Minibinder variants against a ToxN/AbiQ family toxin

The target is a type III toxin-antitoxin system toxin of the ToxN/AbiQ family, from Eubacteriales.

Target sequence: MELYEVTEAYVSYLRKFEPKKILSNADQKNTRKFIGLIVKKGKYNYVVPLSSPKYGKDFAINGYTGDKLPADYSTKKYKKDICLLKDTTEPVVFMYSKDTDGIDFYSKIQCNNMIPVPESELIKVDVNAESDVAYKALLQKEINFVRKNETTIIKKHINPVYNNRINNRMNIGYIRAATPDFKLLEQKCDEWEKNHPKIEK

Starting binder sequence: SLEILLEAIEVLKEFFEKYGEEAEEVKEEFEKLYKEFEKDPSKENQEKLKKAVKGFQIYMILQQHKFDDEAFKYKRELVKLDKKL

The predicted pose of the binder on its target:
């Protein structure tokens, strides 16, 4: 399982059909990273987006309820006071480290936002080529977590999200409202490939 | 407690007044459950609304890219009320 980026042309194309349920191709200052699924859904290759966890949305610092981070914010400084605002462990897998000082949430896997992508629109990420030392270290932690937990992520999170969505088993309409219509996206993936035939090298 | 549930319902109503277009599918589901509760405030219909309060919190996390920080004040209020339910 590797890190990928997706071409802007393809992400923008899919977002025409599910604008509220497909993430933009930007994650802060960087192009969004996806984990490449080994699990094929028929002929389709799915990728799952990664995102940074957000103060006031995913987690909070106890004793601070303002609209902005404290002036001296650092996850290490507030680590023992940090908590998730809601448990979303089925559709979202949080990457974290825990020690005697508390929890550091450094990334999340948003399984409900997975998309089918043609191989031609995938760009493999070379972590060793990343020049930003802090971002490179983050990418290495994310790859290590995904490789170590690959079976659990696929069997306990990715497969249930996909299967429940396509079989109308997402009983809480609120979660379904946050998950794209995978069959529609597969159809649009097929249409993309018809209009963008492989060019002979 | 029913009083806490009614308070949570009012928070959701206010949220949907401001953000209903962004959250249309969730608004429609809530309105259906609330209408059923108004007609029959049984324990079964109260439990459906309690589940909707929990589902809204999940929805806000899953769809956070659509909402600004102001919208998340409603989610934080519902987290507090949900702890009392």
């Amino acid at each position: 399982m590797e890190l990928y980026e997706v071409t802007e042309a393809y992400v923008s194309y899919l977002r025409k059909f599910e604008p509220k349920k497909i993430l933009s191709n930007a994650d802060q200052k960087n192009t969004r990273k996806f984990i490449g699924l080994i699990v094929k859904k028929g002929k389709y290759n799915y990728v799952v987006p990664l995102s940074s966890p957000k103060y006031g949305k995913d987690f909070a610092i106890n004793g601070y309820t303002g609209d902005k981070l404290p002036a001296d914010y650092s996850t290490k400084k507030y680590k023992k006071d940090i908590c998730l605002l809601k448990d979303t462990t089925e559709p979202v897998v949080f990457m974290y480290s825990k020690d005697t000082d508390g929890i550091d949430f450094y990334s999340k896997i948003q399984c409900n936002n997975m998309i089918p992508v043609p191989e031609s629109e995938l760009i493999k990420v070379d972590v060793n080529a990343e020049s930003d030392v802090a971002y490179k270290a983050l990418l290495q932690k994310e790859i290590n977590f995904v490789r170590k937990n690959e079976t659990t992520i696929i069997k306990k999170h990715i497969n249930p999200v996909y299967n429940n969505r396509i079989n109308n088993r997402m009983n809480i309409g609120y979660i379904r409202a946050a998950t794209p219509d995978f069959k529609l996206l597969e159809q649009k993936c097929d249409e993309w490939e018809k209009n963008h035939p492989k060019i002979e090298k | 407690s029913l009083e806490i549930l009614l308070e949570a319902i009012e928070v959701l109503k206010e949220f949907f007044e401001k953000y209903g277009e962004e959250a249309e599918e969730v608004k429609e589901e809530f309105e259906k459950l609330y209408k059923e509760f108004e007609k029959d405030p049984s324990k079964e219909n109260q439990e459906k609304l309690k589940k909707a309060v929990k589902g809204f919190q999940i929805y806000m996390i899953l769809q956070q890219h659509k909402f600004d920080d102001e919208a998340f004040k409603y989610k934080r209020e519902l987290v507090k009320l949900d702890k009392k339910l």

All structures and binding outcomes here are computational predictions, with nothing measured by experiment.

1. The starting binder is the first template, and this variant gives it Q63F and F72T. Binder Q63, in helix 2, hydrogen-bonds to the backbone of target K20 and rests against target A178; F72, in helix 3, lies against target K57. The pair is predicted to be severely damaging. No reliable binding pose emerges. Bulk replacing a hydrogen-bonding group at 63 could be responsible, as could the lost ring at 72.

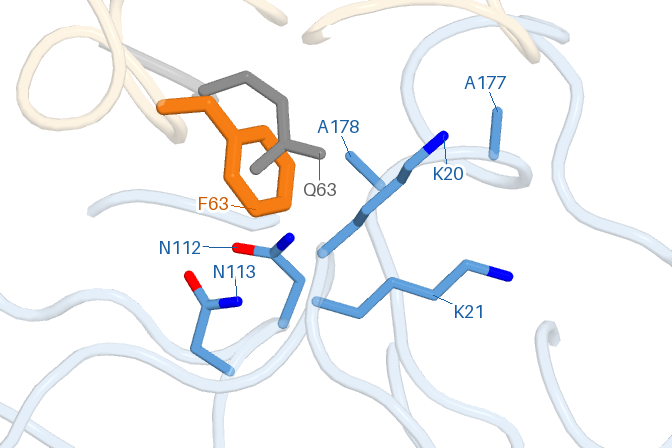
Q63F near target K20, K21, N112 and A178, with the old side chain gray, the new one orange and target residues blue. Throughout, dashed lines are the polar contacts of just the one model drawn; only those that persist from model to model count as bonds in the text.

2. The substitutions are E25I, L62H and Q64Y. Binder E25 forms a salt bridge with target K21, L62 sits among target P91, N112, I175 and A178, and Q64 hydrogen-bonds to target D58. This is a much poorer predicted binder, and its placement on the target is uncertain. Losing polar pairings and putting histidine in a mostly nonpolar site are both plausible costs.

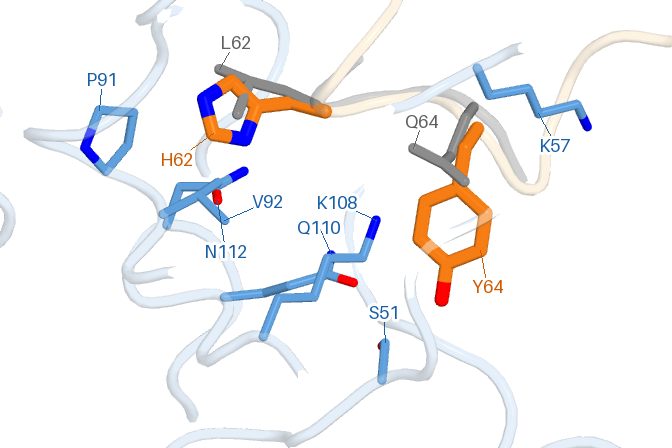
L62H and Q64Y laid onto the template's pose, near target K57, P91, K108 and N112.

3. K66L comes with K83E. Binder K66 lies against target K20, while K83 has no persistent target contact. The variant is a far better predicted binder and becomes the template. L66 still meets target K20, and E83 also lacks a steady partner. Leucine probably suits the lysine's hydrocarbon stem while removing a repulsive charge, though the change in overall charge from K83E may contribute.

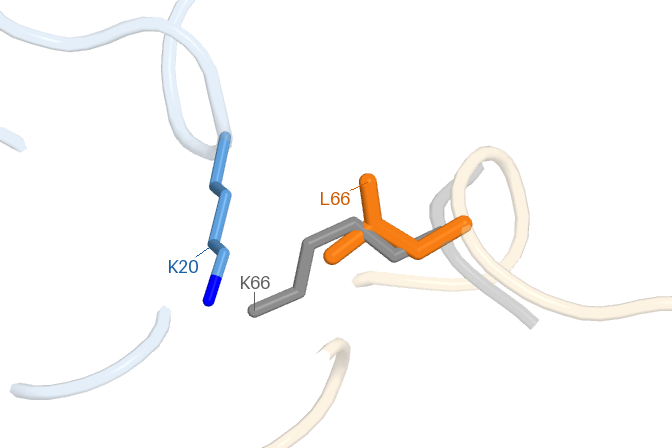
K66L beside target K20.

4. Q63K alone replaces the glutamine that bonds to the target K20 backbone and touches target A178. It is predicted to be strongly damaging. Lysine keeps both contacts, so they do not explain the result. A positive charge may be unwelcome so close to target K20 and K21.

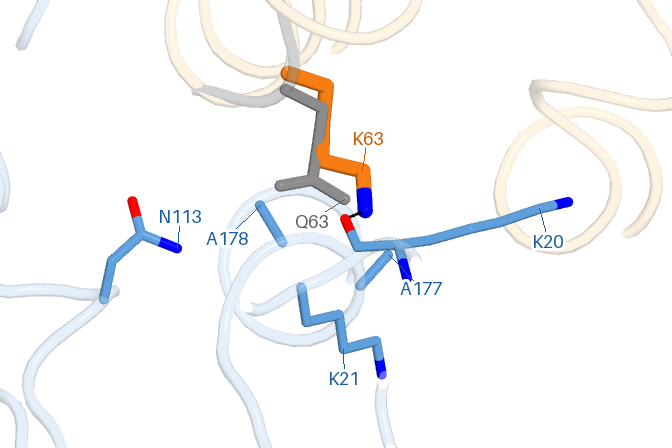
Q63K among target K20, K21, N113, A177 and A178.

5. This variant combines Q63T, L66I and K75Y. Binder Q63 and L66 both engage target K20, and K75 only grazes target K57. The set is predicted to be tolerated, with no clear change, and the template stays. In a shifted pose, T63 loses the backbone hydrogen bond, I66 still meets target K20, and Y75 bonds to the backbone of target K57 and contacts target L85. Gains and losses may cancel.

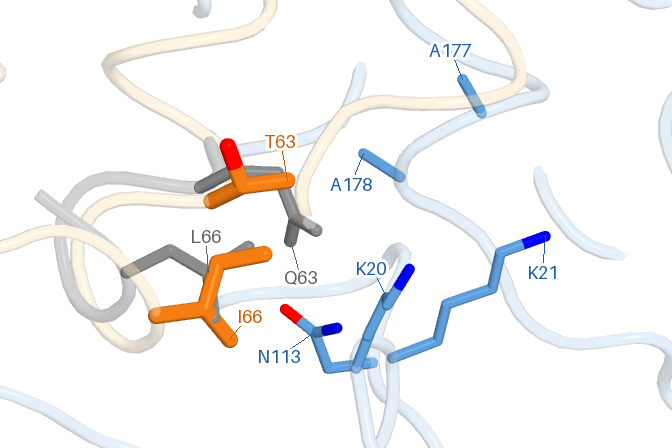
Q63T and L66I near target K20, K21, N113 and A178.

6. L62A shortens a helix 2 side chain that rests on target P91, I175 and A178. The substitution is predicted to be advantageous and is carried forward. The pose shifts: A62 still touches target P91, and its backbone now hydrogen-bonds to target Q110 and N112. Binder I58 gains contact with target P91, and I61 with target K86 and V92. A smaller side chain apparently lets the helix settle closer.

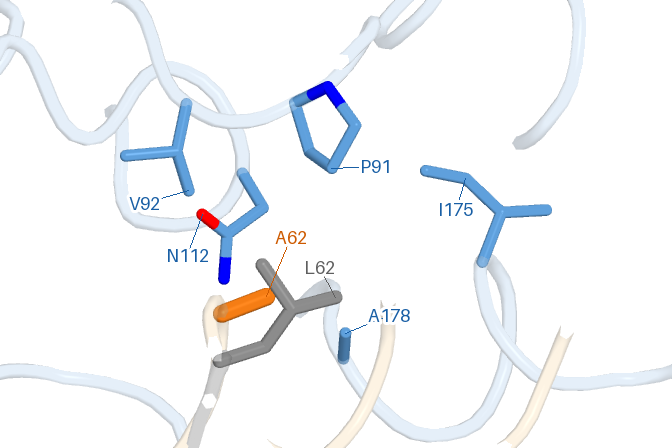
L62A among target P91, V92, N112, I175 and A178.

7. A62I changes the same position, where alanine touches target P91 and bonds through its backbone to target Q110 and N112. A much poorer predicted binder results. Isoleucine reaches target P91, V92, N112 and A178, but the backbone bonds disappear, as does the bond from binder Q63 to target N112. The branched side chain probably props the helix away from its polar partners.

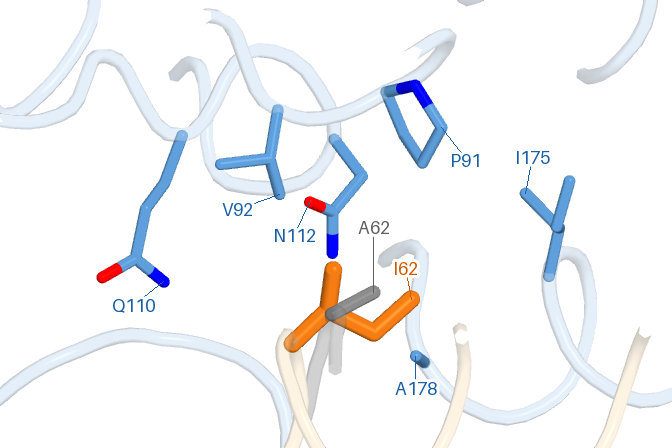
A62I among target P91, V92, Q110, N112 and A178.

8. F67V and F72Y alter two partners of target K57: binder F67, in a loop, bonds to it through the backbone, and F72 lies against it. Together they are predicted to be highly damaging. V67 has no lasting target contact, Y72 touches target K54 and K57, and binder Q63 loses its bonds to target K20, N112 and N113. The disturbance seems to spread to helix 2.

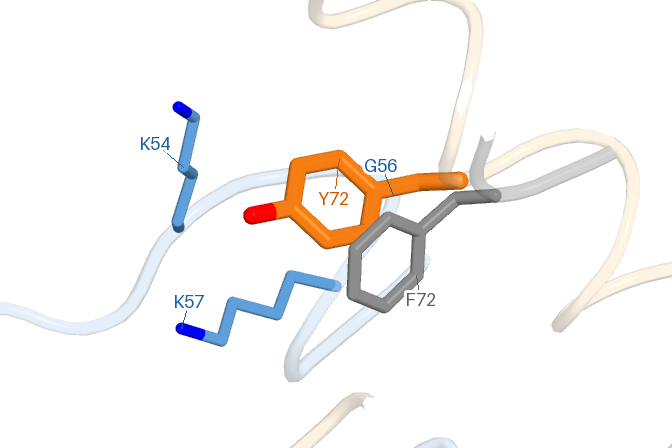
F72Y beside target K54, G56 and K57.

9. Next are L6K, V26I and K75L. Binder L6 makes no regular target contact, while V26 and K75 only brush target A177 and K86, respectively. This is a better predicted binder, and all three enter the template. K6 stays out of the interface, I26 skims target G173, Y174 and A177, and L75 skims target K57 and L85. Binder Q57 gains contact with target K86, and R76 with target L85. Small packing adjustments may add up, but no single substitution can be credited.

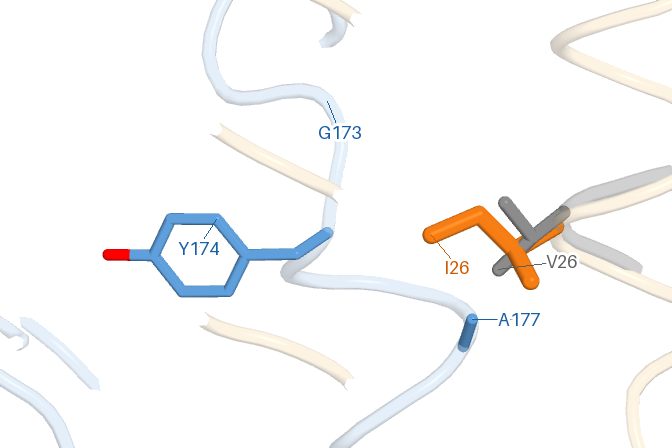
V26I beside target G173, Y174 and A177.

10. I26V is paired with Q57K. Binder I26 lightly touches the region around target Y174, and Q57 rests against target K86. The pair is predicted to be damaging. V26 remains marginal, binder K57 has no stable partner, and R76 leaves target L85. Repulsion between the new lysine and target K86 is a possible cause.

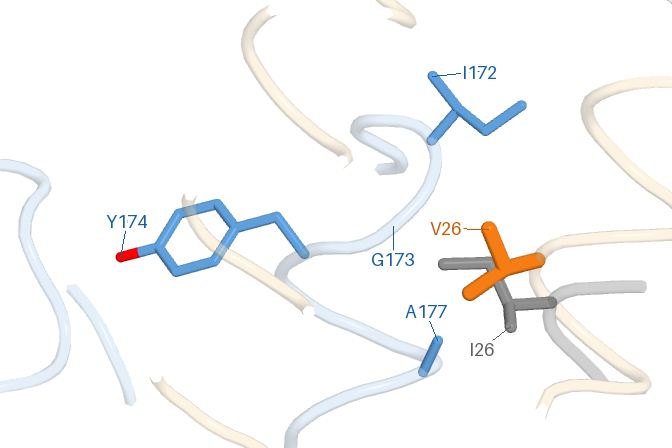
I26V beside target I172, G173, Y174 and A177.

11. Q63M and H65F replace two residues that hydrogen-bond to the target K20 backbone. Binder Q63 also bonds to target N112 and N113, and H65 contacts target L23. Predicted binding is far poorer, with no dependable pose. Neither new side chain can donate a hydrogen bond, which probably leaves this polar site unsatisfied.

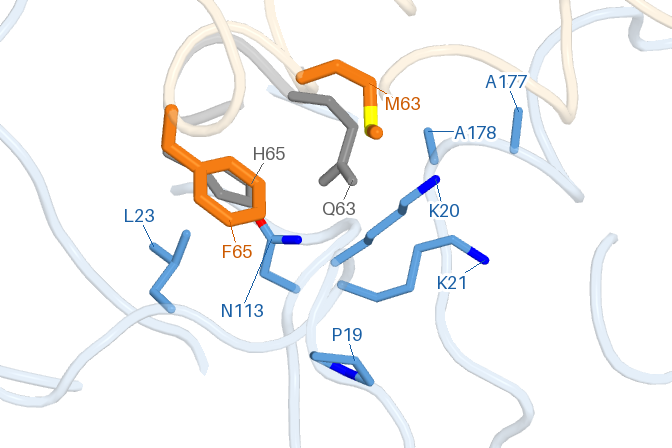
Q63M and H65F laid onto the template's pose, near target K20, L23, N113 and A178.

12. The variant carries I26M, E29P and I58S. Binder I26 and E29 lie at the interface's edge near target G173, while I58 presses against target T88, P91 and Y174. It is a poorer predicted binder. M26 contacts target Y174 and A177, but P29 loses touch and S58 retains only target Y174. Serine gives up nonpolar surface, and proline may distort helix 1.

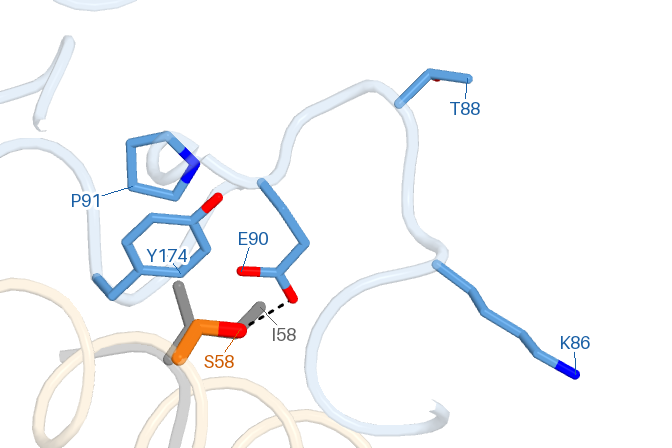
I58S among target K86, T88, E90, P91 and Y174.

13. I58Q, I61Y and R76V come together. Binder I58 and I61 both rest on target T88 and its neighbours, and R76 bonds to the target G56 backbone and touches target L85. The combination is predicted to be very damaging. Q58 loses target P91, Y61 trades target K86 and T88 for target D58, and V76 meets only target A60. Weakened packing along the target loop from L85 to P91 is a likely explanation.

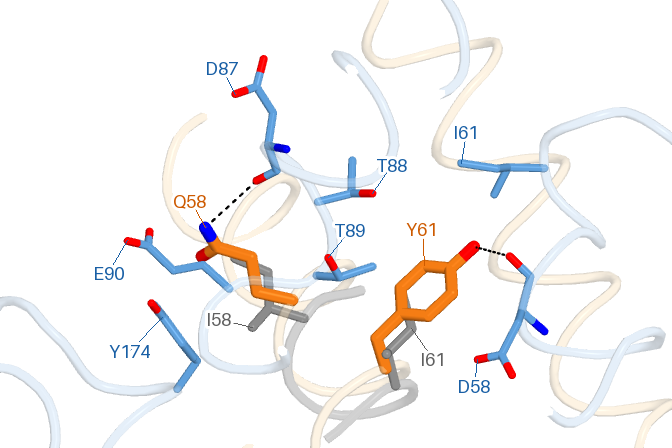
Binder I61Y and I58Q near target D58, D87, T88, E90 and Y174.

14. K54N, G55S and A62L all fall in helix 2. Binder K54 sits near the like-charged target K86, G55 grazes target Y174, and the A62 backbone bonds to target N112. The result is a poorer predicted binder. N54 bonds to target K86 and S55 contacts target Y174, but L62 loses the backbone bond and binder Q63 loses its bonds to target N112 and N113. Bulk at 62 may again outweigh the added contacts.

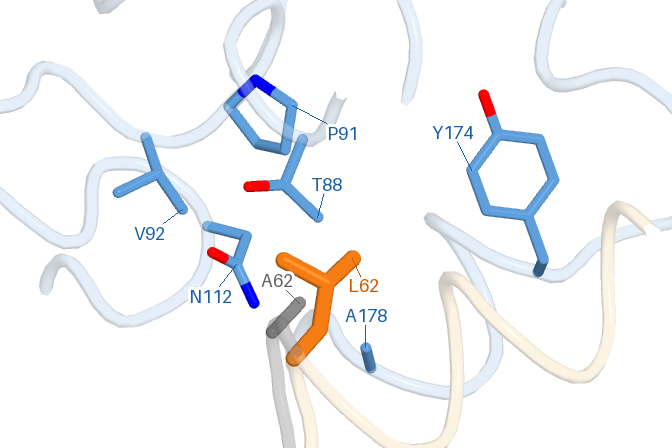
A62L among target T88, P91, N112 and A178.

15. The substitutions are E21D, A62K and H65L. The backbones of binder E21 and A62 bond to target K20 and N112, respectively, and H65 bonds to the target K20 backbone. They are predicted to be severely damaging, and no convincing complex forms. A long, charged residue at 62 and a missing hydrogen-bond donor at 65 are both suspects.

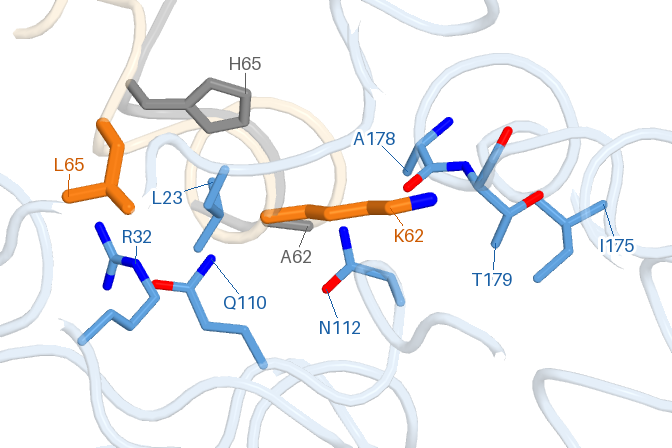
A62K and H65L laid onto the template's pose, near target L23, Q110, N112 and A178.

16. Q64E and H65D join E83K. Binder Q64 bonds to target D58 and K108, H65 engages target K20 and L23, and E83 has no steady partner. This set is predicted to be damaging. The pose shifts, giving E64 salt bridges with target K57 and K108, and D65 one with target R32. However, binder I58 leaves target P91 and Y174, and Q63 loses its bond to target K20. The new charge pairs apparently do not compensate, and the charge reversal at 83 may also matter.

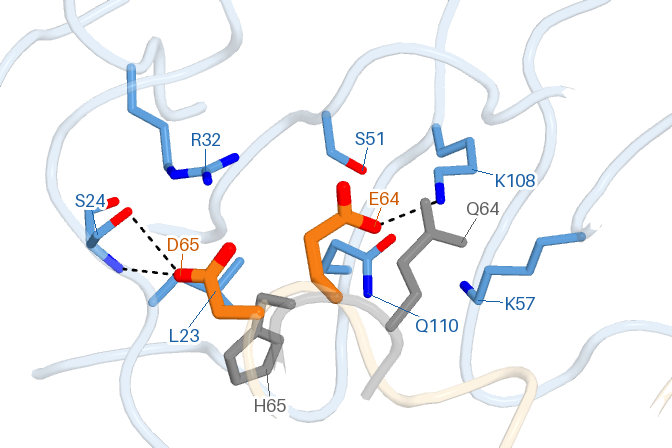
Q64E and H65D near target L23, S24, R32, K57 and K108.

17. I26V and F72Y are now combined. Binder I26 brushes target G173, Y174 and A177, and F72 lies against target K57. Predicted binding is essentially unchanged, so the pair is tolerated but not adopted. V26 grazes target A177, and Y72 keeps the contact with target K57. This suggests, without proving, that F67V and Q57K were the costly substitutions in variants 8 and 10.

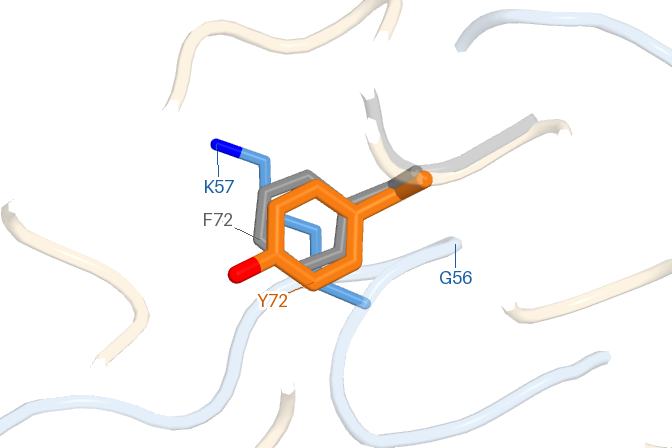
F72Y beside target G56 and K57.

18. Q63T is tested with D69E. Binder Q63 bonds to target K20, N112 and N113, and D69 forms a salt bridge with target K57. The variant is a poorer predicted binder. E69 keeps the bridge, while T63 retains only its contact with target A178, probably being too short for glutamine's hydrogen bonds. In variant 5, threonine had fewer bonds to lose, and the accompanying substitutions may have compensated.

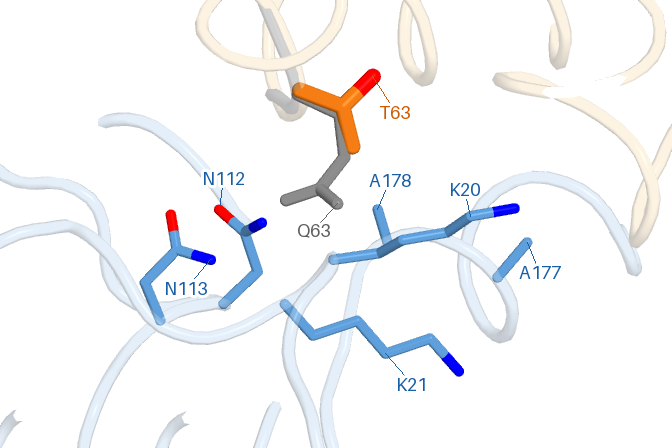
Q63T among target K20, K21, N112, N113 and A178.

The best design is variant 9, a far better predicted binder than the start, with a confidently modelled interface. It carries L6K, V26I, L62A, K66L, K75L and K83E.

Final binder sequence: SLEILKEAIEVLKEFFEKYGEEAEEIKEEFEKLYKEFEKDPSKENQEKLKKAVKGFQIYMIAQQHLFDDEAFKYLRELVKLDEKL

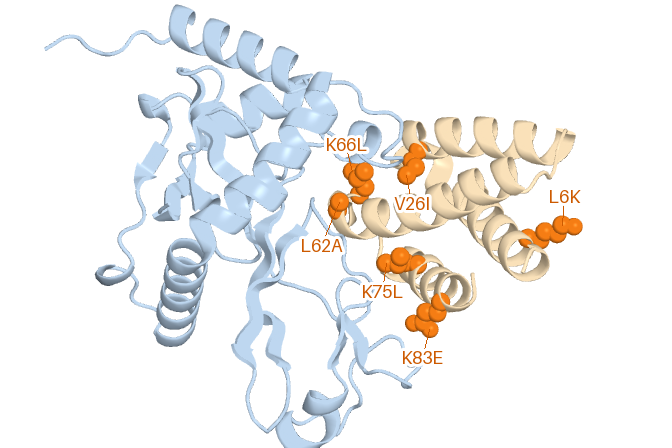
The final complex, with the target pale blue, the binder pale orange and side chains that differ from the start as orange spheres.

The predictions favor an interface centred on binder helix 2. Position 62 does best with a small side chain: alanine beats leucine and isoleucine, apparently by letting the backbone reach target N112. Position 63 favors glutamine, whose neutral amide links target K20, N112 and N113. Evidence from combined substitutions also supports polar Q64 and H65 facing target D58, K108 and K20, aliphatic I58 and I61 against the loop around target T88, and uncharged residues beside target lysines, with L66 at K20 and Q57 at K86.

Around this core, the best design keeps binder E25 and D69 paired with target K21 and K57, R76 at the target G56 backbone, and F67 in the loop. Either phenylalanine or tyrosine appears acceptable at binder position 72. The predictions disfavor bulk at 62 and lysine at 63 and, less certainly, lysine at 57, nonpolar replacements at 63 and 65, and new salt bridges gained at the expense of the central hydrogen bonds and packing.